# Side-chain substitutions in a minibinder against a PemK/MazF toxin

The starting design is a 75-residue minibinder that lays two helices against a bacterial PemK/MazF family toxin from a type II toxin-antitoxin system.

Target sequence: MALTFHPGPGTILMCDFSSGFKAPEMVKTRPVIVISPKRKRCSKLCTVVAISTAPPISVENWHYLIPKASMPQIQRFQVNDSWLKGDMIYRVSFVRLDLIRIGKDRDTGKRLYFKQRLGREQMRSVYSCVLHSLNLSHLPPHL

Starting design: QYIPPEKAAILFRLNRRFGERIADFQDRQRGEEPPEDGETEEDRAADVEQADLALRMWRVLGIHLAEIRRARANQ

Backbone model:
Amino acid sequence: MALTFHPGPGTILMCDFSSGFKAPEMVKTRPVIVISPKRKRCSKLCTVVAISTAPPISVENWHYLIPKASMPQIQRFQVNDSWLKGDMIYRVSFVRLDLIRIGKDRDTGKRLYFKQRLGREQMRSVYSCVLHSLNLSHLPPHL
Amino acid sequence: QYIPPEKAAILFRLNRRFGERIADFQDRQRGEEPPEDGETEEDRAADVEQADLALRMWRVLGIHLAEIRRARANQ
């Protein structure tokens, strides 16, 4: 379901890249991490960085392996490694974003969604990857 | 260090996003901002925990952008 509010930084969501994007851009529905801060005047846009379950051919300093404990506890994210790709930065409308379903409440039958956010030090690593991807490798030590 | 024009545009937009949050960040640190629809106590705690990181991003991006502007003005 599409989001109606700006998610906080470190939130992991599914993003629909299937319309308007062309390879080698991200072209499927893929997990992303929100990196832009929330703000009072909501533009219904947020900045995200892509996650891939395909390991990089060569690990670069803009790649970050997200611990499986920090990913949704469902098979697709527990069987495969999840790599943040710091060079795949996108500004997307909330209509492209969905919460990740993780199951059903056994007592009520209601759908359960992944709401855990990356912690502060993990987000420091994410922002470092973004800076590296922009040829700003001298800046991460100052975060 | 040379930054291609397309990456410079990304830097300006990122810096803008982090800078626009400063006033909102100060309000949340003081507990003055009301909860948004769908926001949980866990969300608010995470925002507080990570708030200084947004300021640090704003500062590092802003410093670099100022260096670029100064270099262009001296040409």
């Amino acid at each position: 379901m599409a989001l109606t509010f700006h998610p906080g930084p470190g939130t992991i969501l599914m993003c629909d890249f299937s319309s308007g994007f062309k390879a080698p851009e991200m072209v499927k529905t893929r997990p992303v991490i929100v990196i832009s801060p929330k703000r009072k005047r909501c533009s219904k846009l947020c900045t995200v960085v892509a996650i891939s379950t395909a390991p990089p051919i060569s690990v670069e300093n803009w790649h970050y392996l997200i611990p499986k404990a920090s990913m949704p506890q469902i098979q697709r994210f527990q069987v495969n490694d999840s790599w943040l790709k710091g060079d795949m930065i996108y500004r997307v409308s909330f209509v492209r974003l969905d919460l990740i379903r993780i199951g059903k409440d056994r007592d009520t039958g209601k759908r359960l969604y992944f709401k855990q956010r990356l912690g502060r030090e993990q987000m420091r690593s994410v922002y470092s990857c973004v800076l590296h991807s922009l040829n700003l490798s001298h800046l991460p030590p100052h975060l | 260090q040379y930054i291609p024009p397309e990456k410079a545009a990304i830097l300006f937009r990122l810096n803008r996003r982090f800078g626009e949050r400063i006033a909102d960040f100060q309000d949340r640190q003081r507990g003055e901002e009301p909860p948004e629809d769908g926001e949980t106590e866990e969300d608010r705690a995470a925002d507080v925990e990570q708030a200084d990181l947004a300021l640090r991003m704003w500062r590092v991006l802003g410093i670099h952008l100022a260096e670029i502007r100064r270099a262009r003005a001296n040409q």

The binder's first helix runs from target L134 past R91 to the loop holding P37, K38 and R39. Its second helix passes target R117 and R120, then follows a hydrophobic surface around Y127 and L139.

All structures and binding effects here are computed from modelled interfaces, not measured. Each design is compared with the reference, the best design so far, which at first is the starting design.

1. Binder D52, on the second helix, forms a salt bridge with target R120. Does D52E affect binding? Prediction: it seems to, and binding weakens. The new side chain cannot be placed reliably. Since glutamate keeps the charge, its extra length may be a poor fit for the bridge.

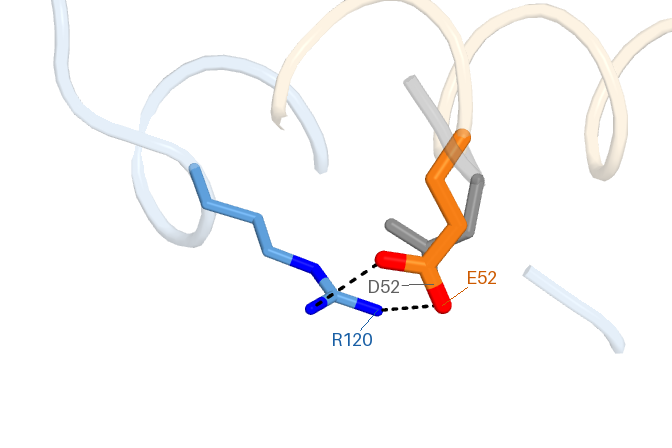
D52E beside target R120, with the old side chain in gray, the new one in orange and target residues in blue. Throughout, dashed lines are the polar contacts of just the one model drawn; the text counts only contacts that most of the models share.

2. Binder L53, next along the helix, rests against target M123, R124 and Y127. Is L53Q harmful or helpful to the complex? Prediction: harmful. The modelled arrangement is uncertain, but a polar amide is probably a poor replacement for leucine on this largely nonpolar patch.

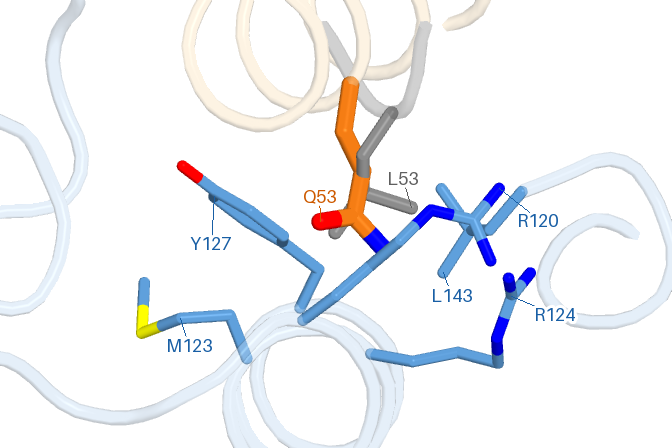
L53Q with target R120, M123, R124, Y127 and L143.

3. Binder E39, in the loop between the helices, pairs with target K38. Is E39Y likely to hurt the interaction? Prediction: yes, it likely does. Where the tyrosine settles is unclear, though an uncharged ring cannot keep the salt bridge, which may explain the loss.

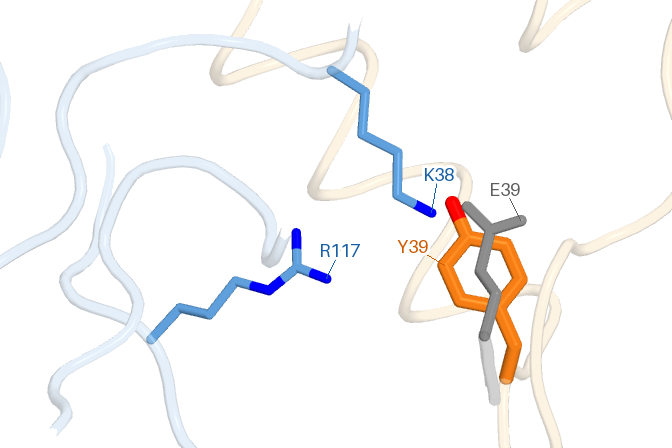
E39Y with target K38 and R117.

4. Binder D47, on the second helix, forms salt bridges with target K38 and R117. Is D47T enhancing, neutral or detrimental for affinity? Prediction: detrimental. No dependable structure emerges, but threonine presumably leaves these basic residues short of an acidic partner.

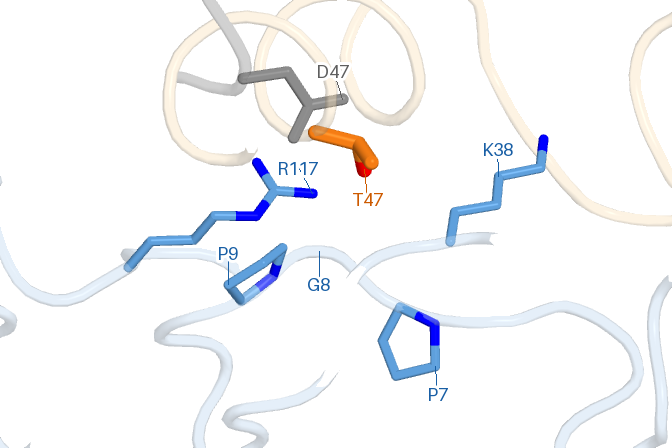
D47T with target P7, G8, P9, K38 and R117.

5. Binder F18, on the first helix, lies against target P37 and Y127. What does F18Y do to the strength of the complex? Prediction: it weakens it. The new contacts are too uncertain to describe. The added hydroxyl may crowd the site or be buried without a hydrogen-bond partner.

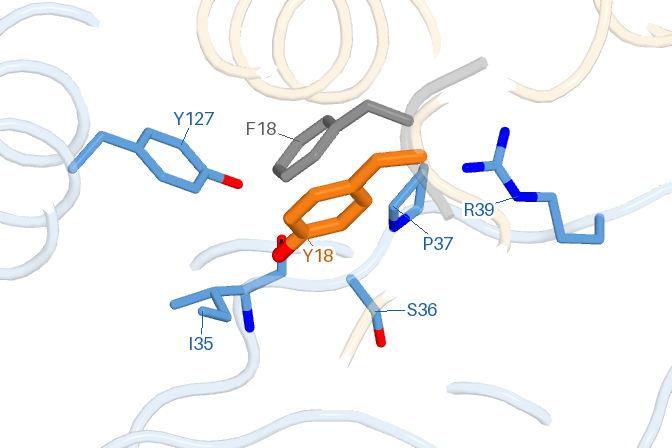
F18Y with target I35, S36, P37, R39 and Y127.

6. Binder R17, on the first helix, sits against target R91, another positive charge. Does R17E damage the interface? Prediction: no, it likely benefits binding by a large margin. E17 forms salt bridges with target R39 and R91 and touches P37. Nearby, binder K7 and I10 gain contact with target I89, while some packing on target L131, L134 and L136 is lost. Turning repulsion into attraction is the likely source of the gain, and this design becomes the reference.

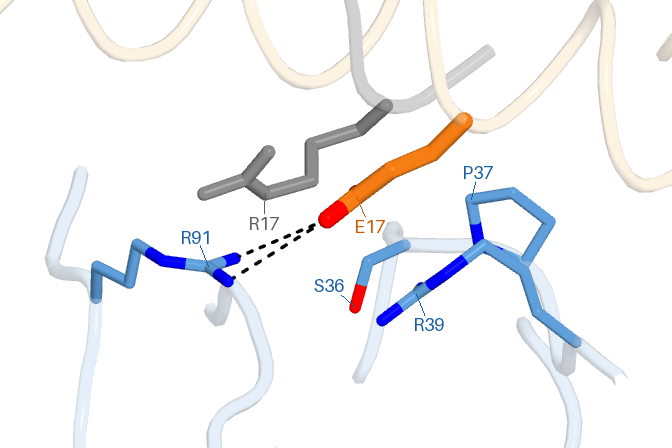
R17E with target S36, P37, R39 and R91.

7. Binder H64, late in the second helix, only grazes target L139 in the reference. Does H64A affect binding? Prediction: it seems to, and binding improves. A64 nestles against target L136, and binder K7 trades its hydrogen bond to target I89 for bonds to S133 and N135. A small, helix-friendly residue may let this end seat better. The reference now carries R17E and H64A.

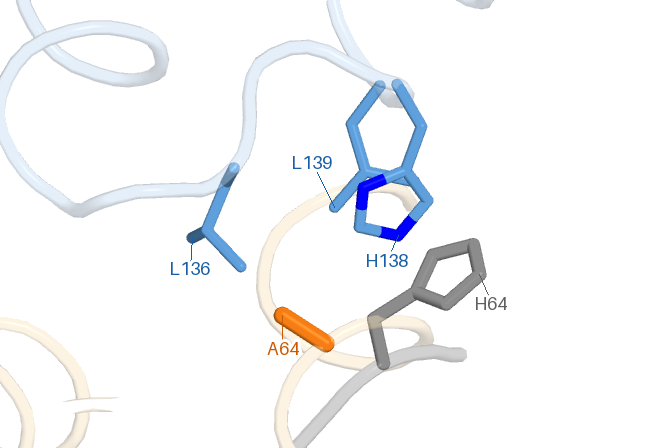
H64A with target L136, H138 and L139.

8. Binder D37, in the connecting loop, hydrogen-bonds through its backbone to target T4. Is D37E harmful or helpful? Prediction: neither, it is roughly neutral. E37 just brushes target T4 and F5, suggesting that side-chain length matters little here. The reference is unchanged.

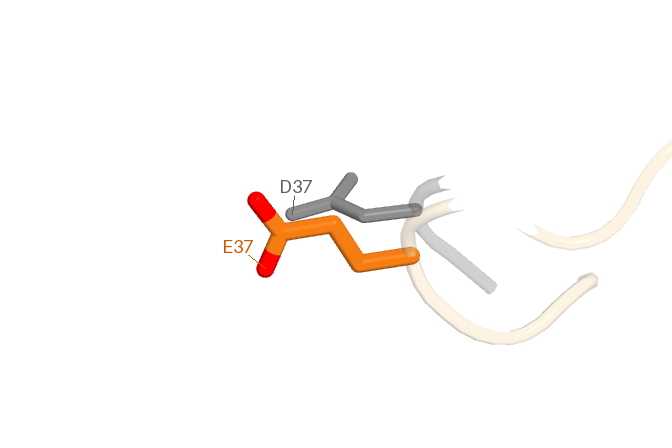
D37E, with no target residue close enough to be drawn.

9. Binder R13, on the first helix, hydrogen-bonds to target T47 and leans on R91. Is R13M likely to hurt the interaction? Prediction: no, it probably stays the same. Methionine makes only glancing contact with either residue. Removing a positive charge near target R91 may offset the lost bond. The reference keeps R13.

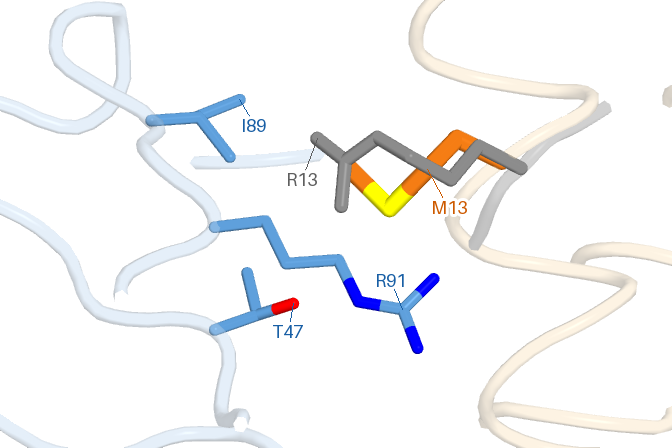
R13M with target T47, I89 and R91.

10. Binder A46, early in the second helix, touches target R117. Is A46Q enhancing, neutral or detrimental for affinity? Prediction: neutral. Glutamine rests on the same arginine without adding a hydrogen bond, so there seems to be room for it but little to gain. It is not carried forward.

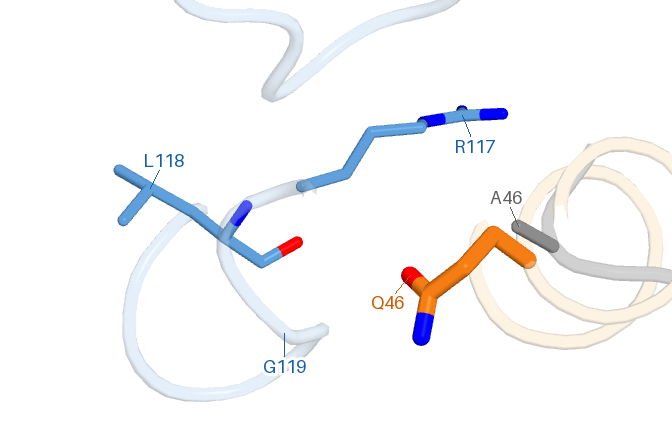
A46Q with target R117, L118 and G119.

11. Binder V60, on the second helix, fits among target L131, L139, H142 and L143. What does V60Y do to the strength of the complex? Prediction: it weakens it. Tyrosine keeps target L139 and H142 but loses L131 and L143, and binder E67 stops packing against target H138. The ring is probably too bulky to sit where valine does.

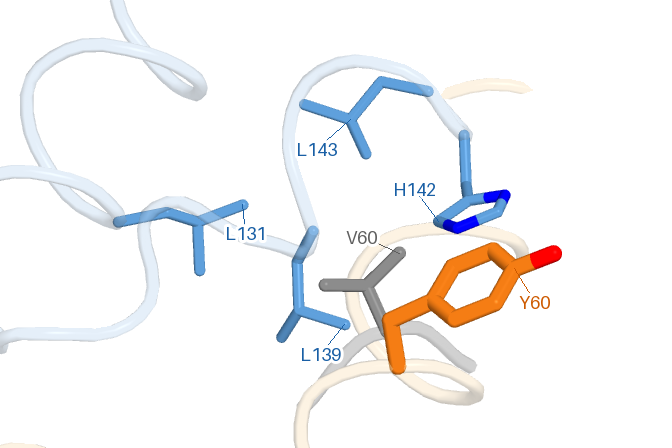
V60Y with target L131, L139, H142 and L143.

12. Binder L61, next along, makes only light contact with target L131. Does L61R damage the interface? Prediction: yes, binding likely suffers badly. Arginine finds no lasting partner on the target. On the first helix, K7 loses contacts with target S133 and N135, and L11 with target L136. Leucine may therefore help hold the binder's helices in position, a job that ill suits a long, charged side chain.

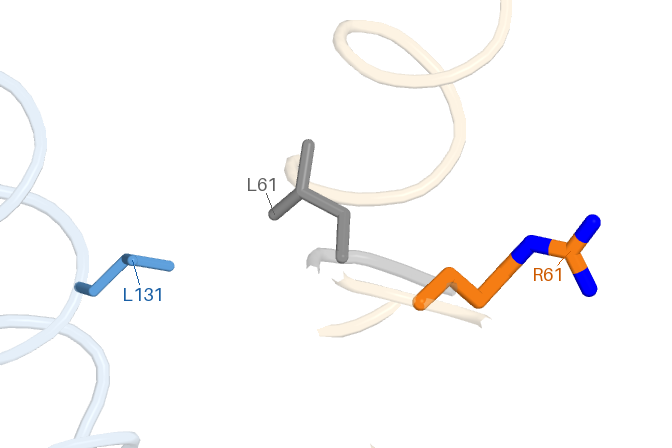
L61R with target L131.

13. Binder D37 still makes its backbone hydrogen bond to target T4. Does D37P affect binding? Prediction: it doesn't appear to. The proline only skims target T4 and F5. This loop position seems to tolerate both a stiffer backbone and the loss of its charge, and the reference stands.

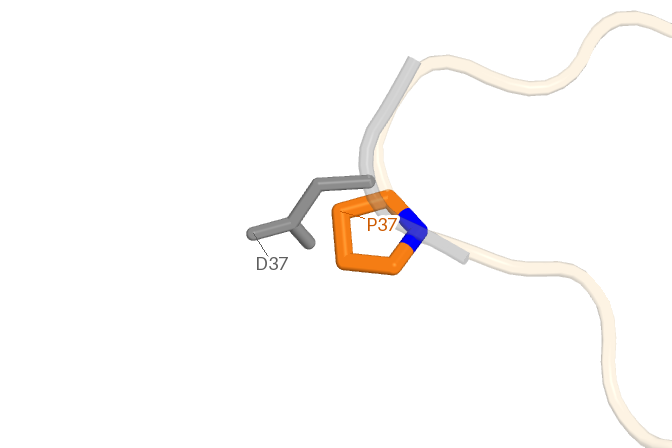
D37P, with no target residue near enough to show.

14. Binder R21, on the first helix, lies along target S36 to R39, close to the positive R91. It hydrogen-bonds to target H6 and the backbones of P37 and L45. Is R21G harmful or helpful? Prediction: helpful. Glycine hardly reaches the target loop, but binder E17 gains packing against target R39, and binder L14 against target T47. Removing bulk and positive charge from this basic region may outweigh the lost bonds. R21G joins the reference.

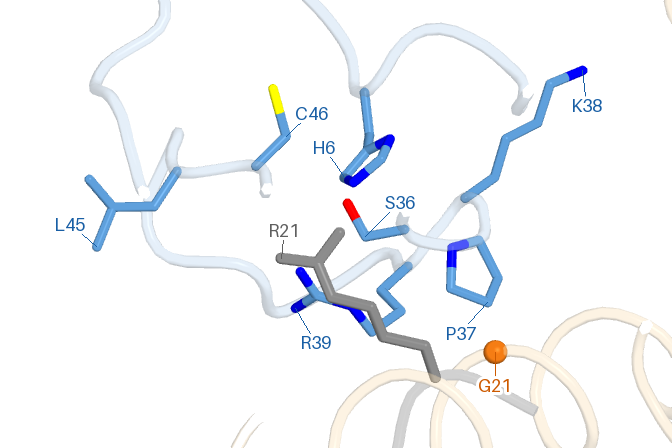
R21G with target H6, S36 to R39, L45 and C46.

15. In this reference, binder D37 has only faint contact with target F5. Is D37E likely to hurt the interaction in this setting? Prediction: no, it probably stays the same. Glutamate touches target F5 just as lightly, again suggesting a peripheral position. The substitution is not kept.

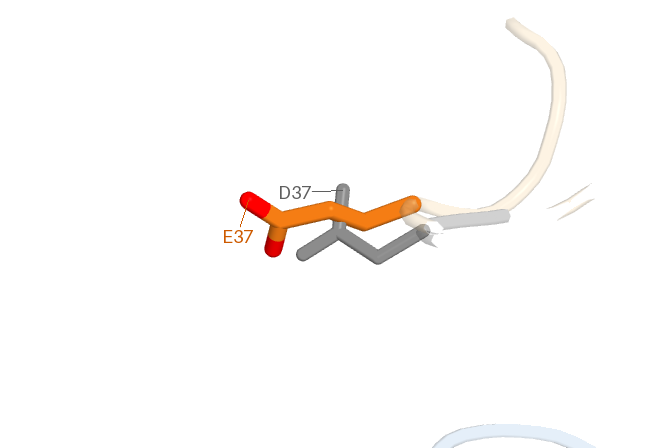
D37E, again with no target residue close enough to be drawn.

16. Binder R13 now rests against target R91, with their positive charges close together. Is R13D enhancing, neutral or detrimental for affinity? Prediction: neutral. Aspartate touches target R91 but forms no salt bridge. Together with R13M, this suggests that charge matters less here than at binder position 17. The reference stays as it is.

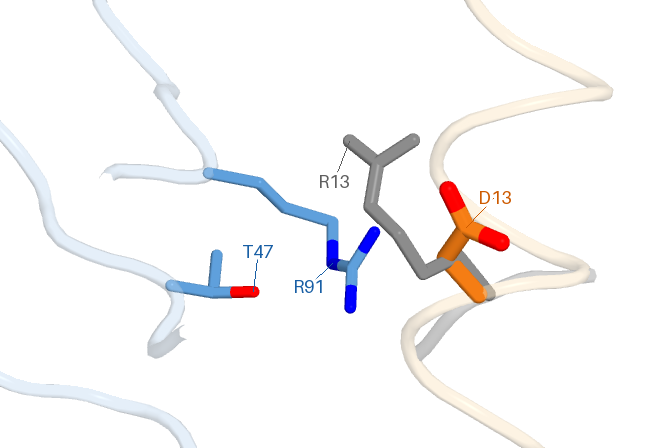
R13D with target T47 and R91.

The best design overall carries R17E, R21G and H64A. It is predicted to bind far better than the starting design, and its interface is modelled with confidence.

Final design: QYIPPEKAAILFRLNREFGEGIADFQDRQRGEEPPEDGETEEDRAADVEQADLALRMWRVLGIALAEIRRARANQ

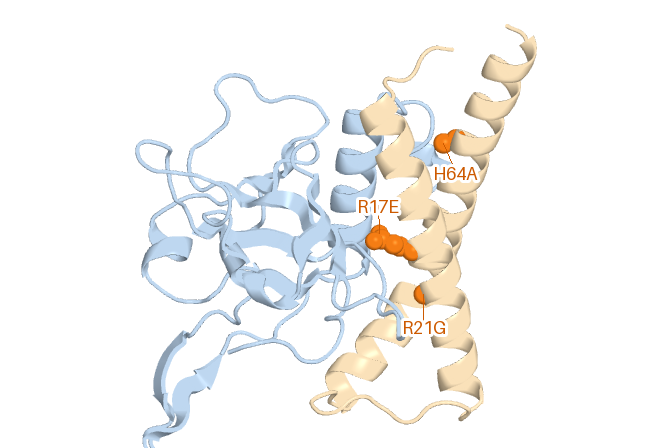
The final complex, with the target in pale blue, the binder in pale orange and the side chains that differ from the start as orange spheres.

The predictions favor a binder that meets this target's basic surface with acidic side chains. Glutamate at binder position 17, pairing with target R39 and R91, is the clearest case. Binder E39 and D47 serve the patch formed by target K38 and R117, while position 52 prefers aspartate to glutamate opposite target R120.

On the hydrophobic surface, they favor nonpolar side chains of a fitting size: binder F18 and L53 against target Y127, V60 among the target's C-terminal leucines, and L61 in what is probably a supporting role. Small residues do better than the originals at binder positions 21 and 64, while positions 13, 37 and 46 tolerate the substitutions tried.

The predictions argue against arginine at binder positions 17, 21 and 61, tyrosine at 18 and 60, a polar amide at 53, and giving up the acids at 39 and 47.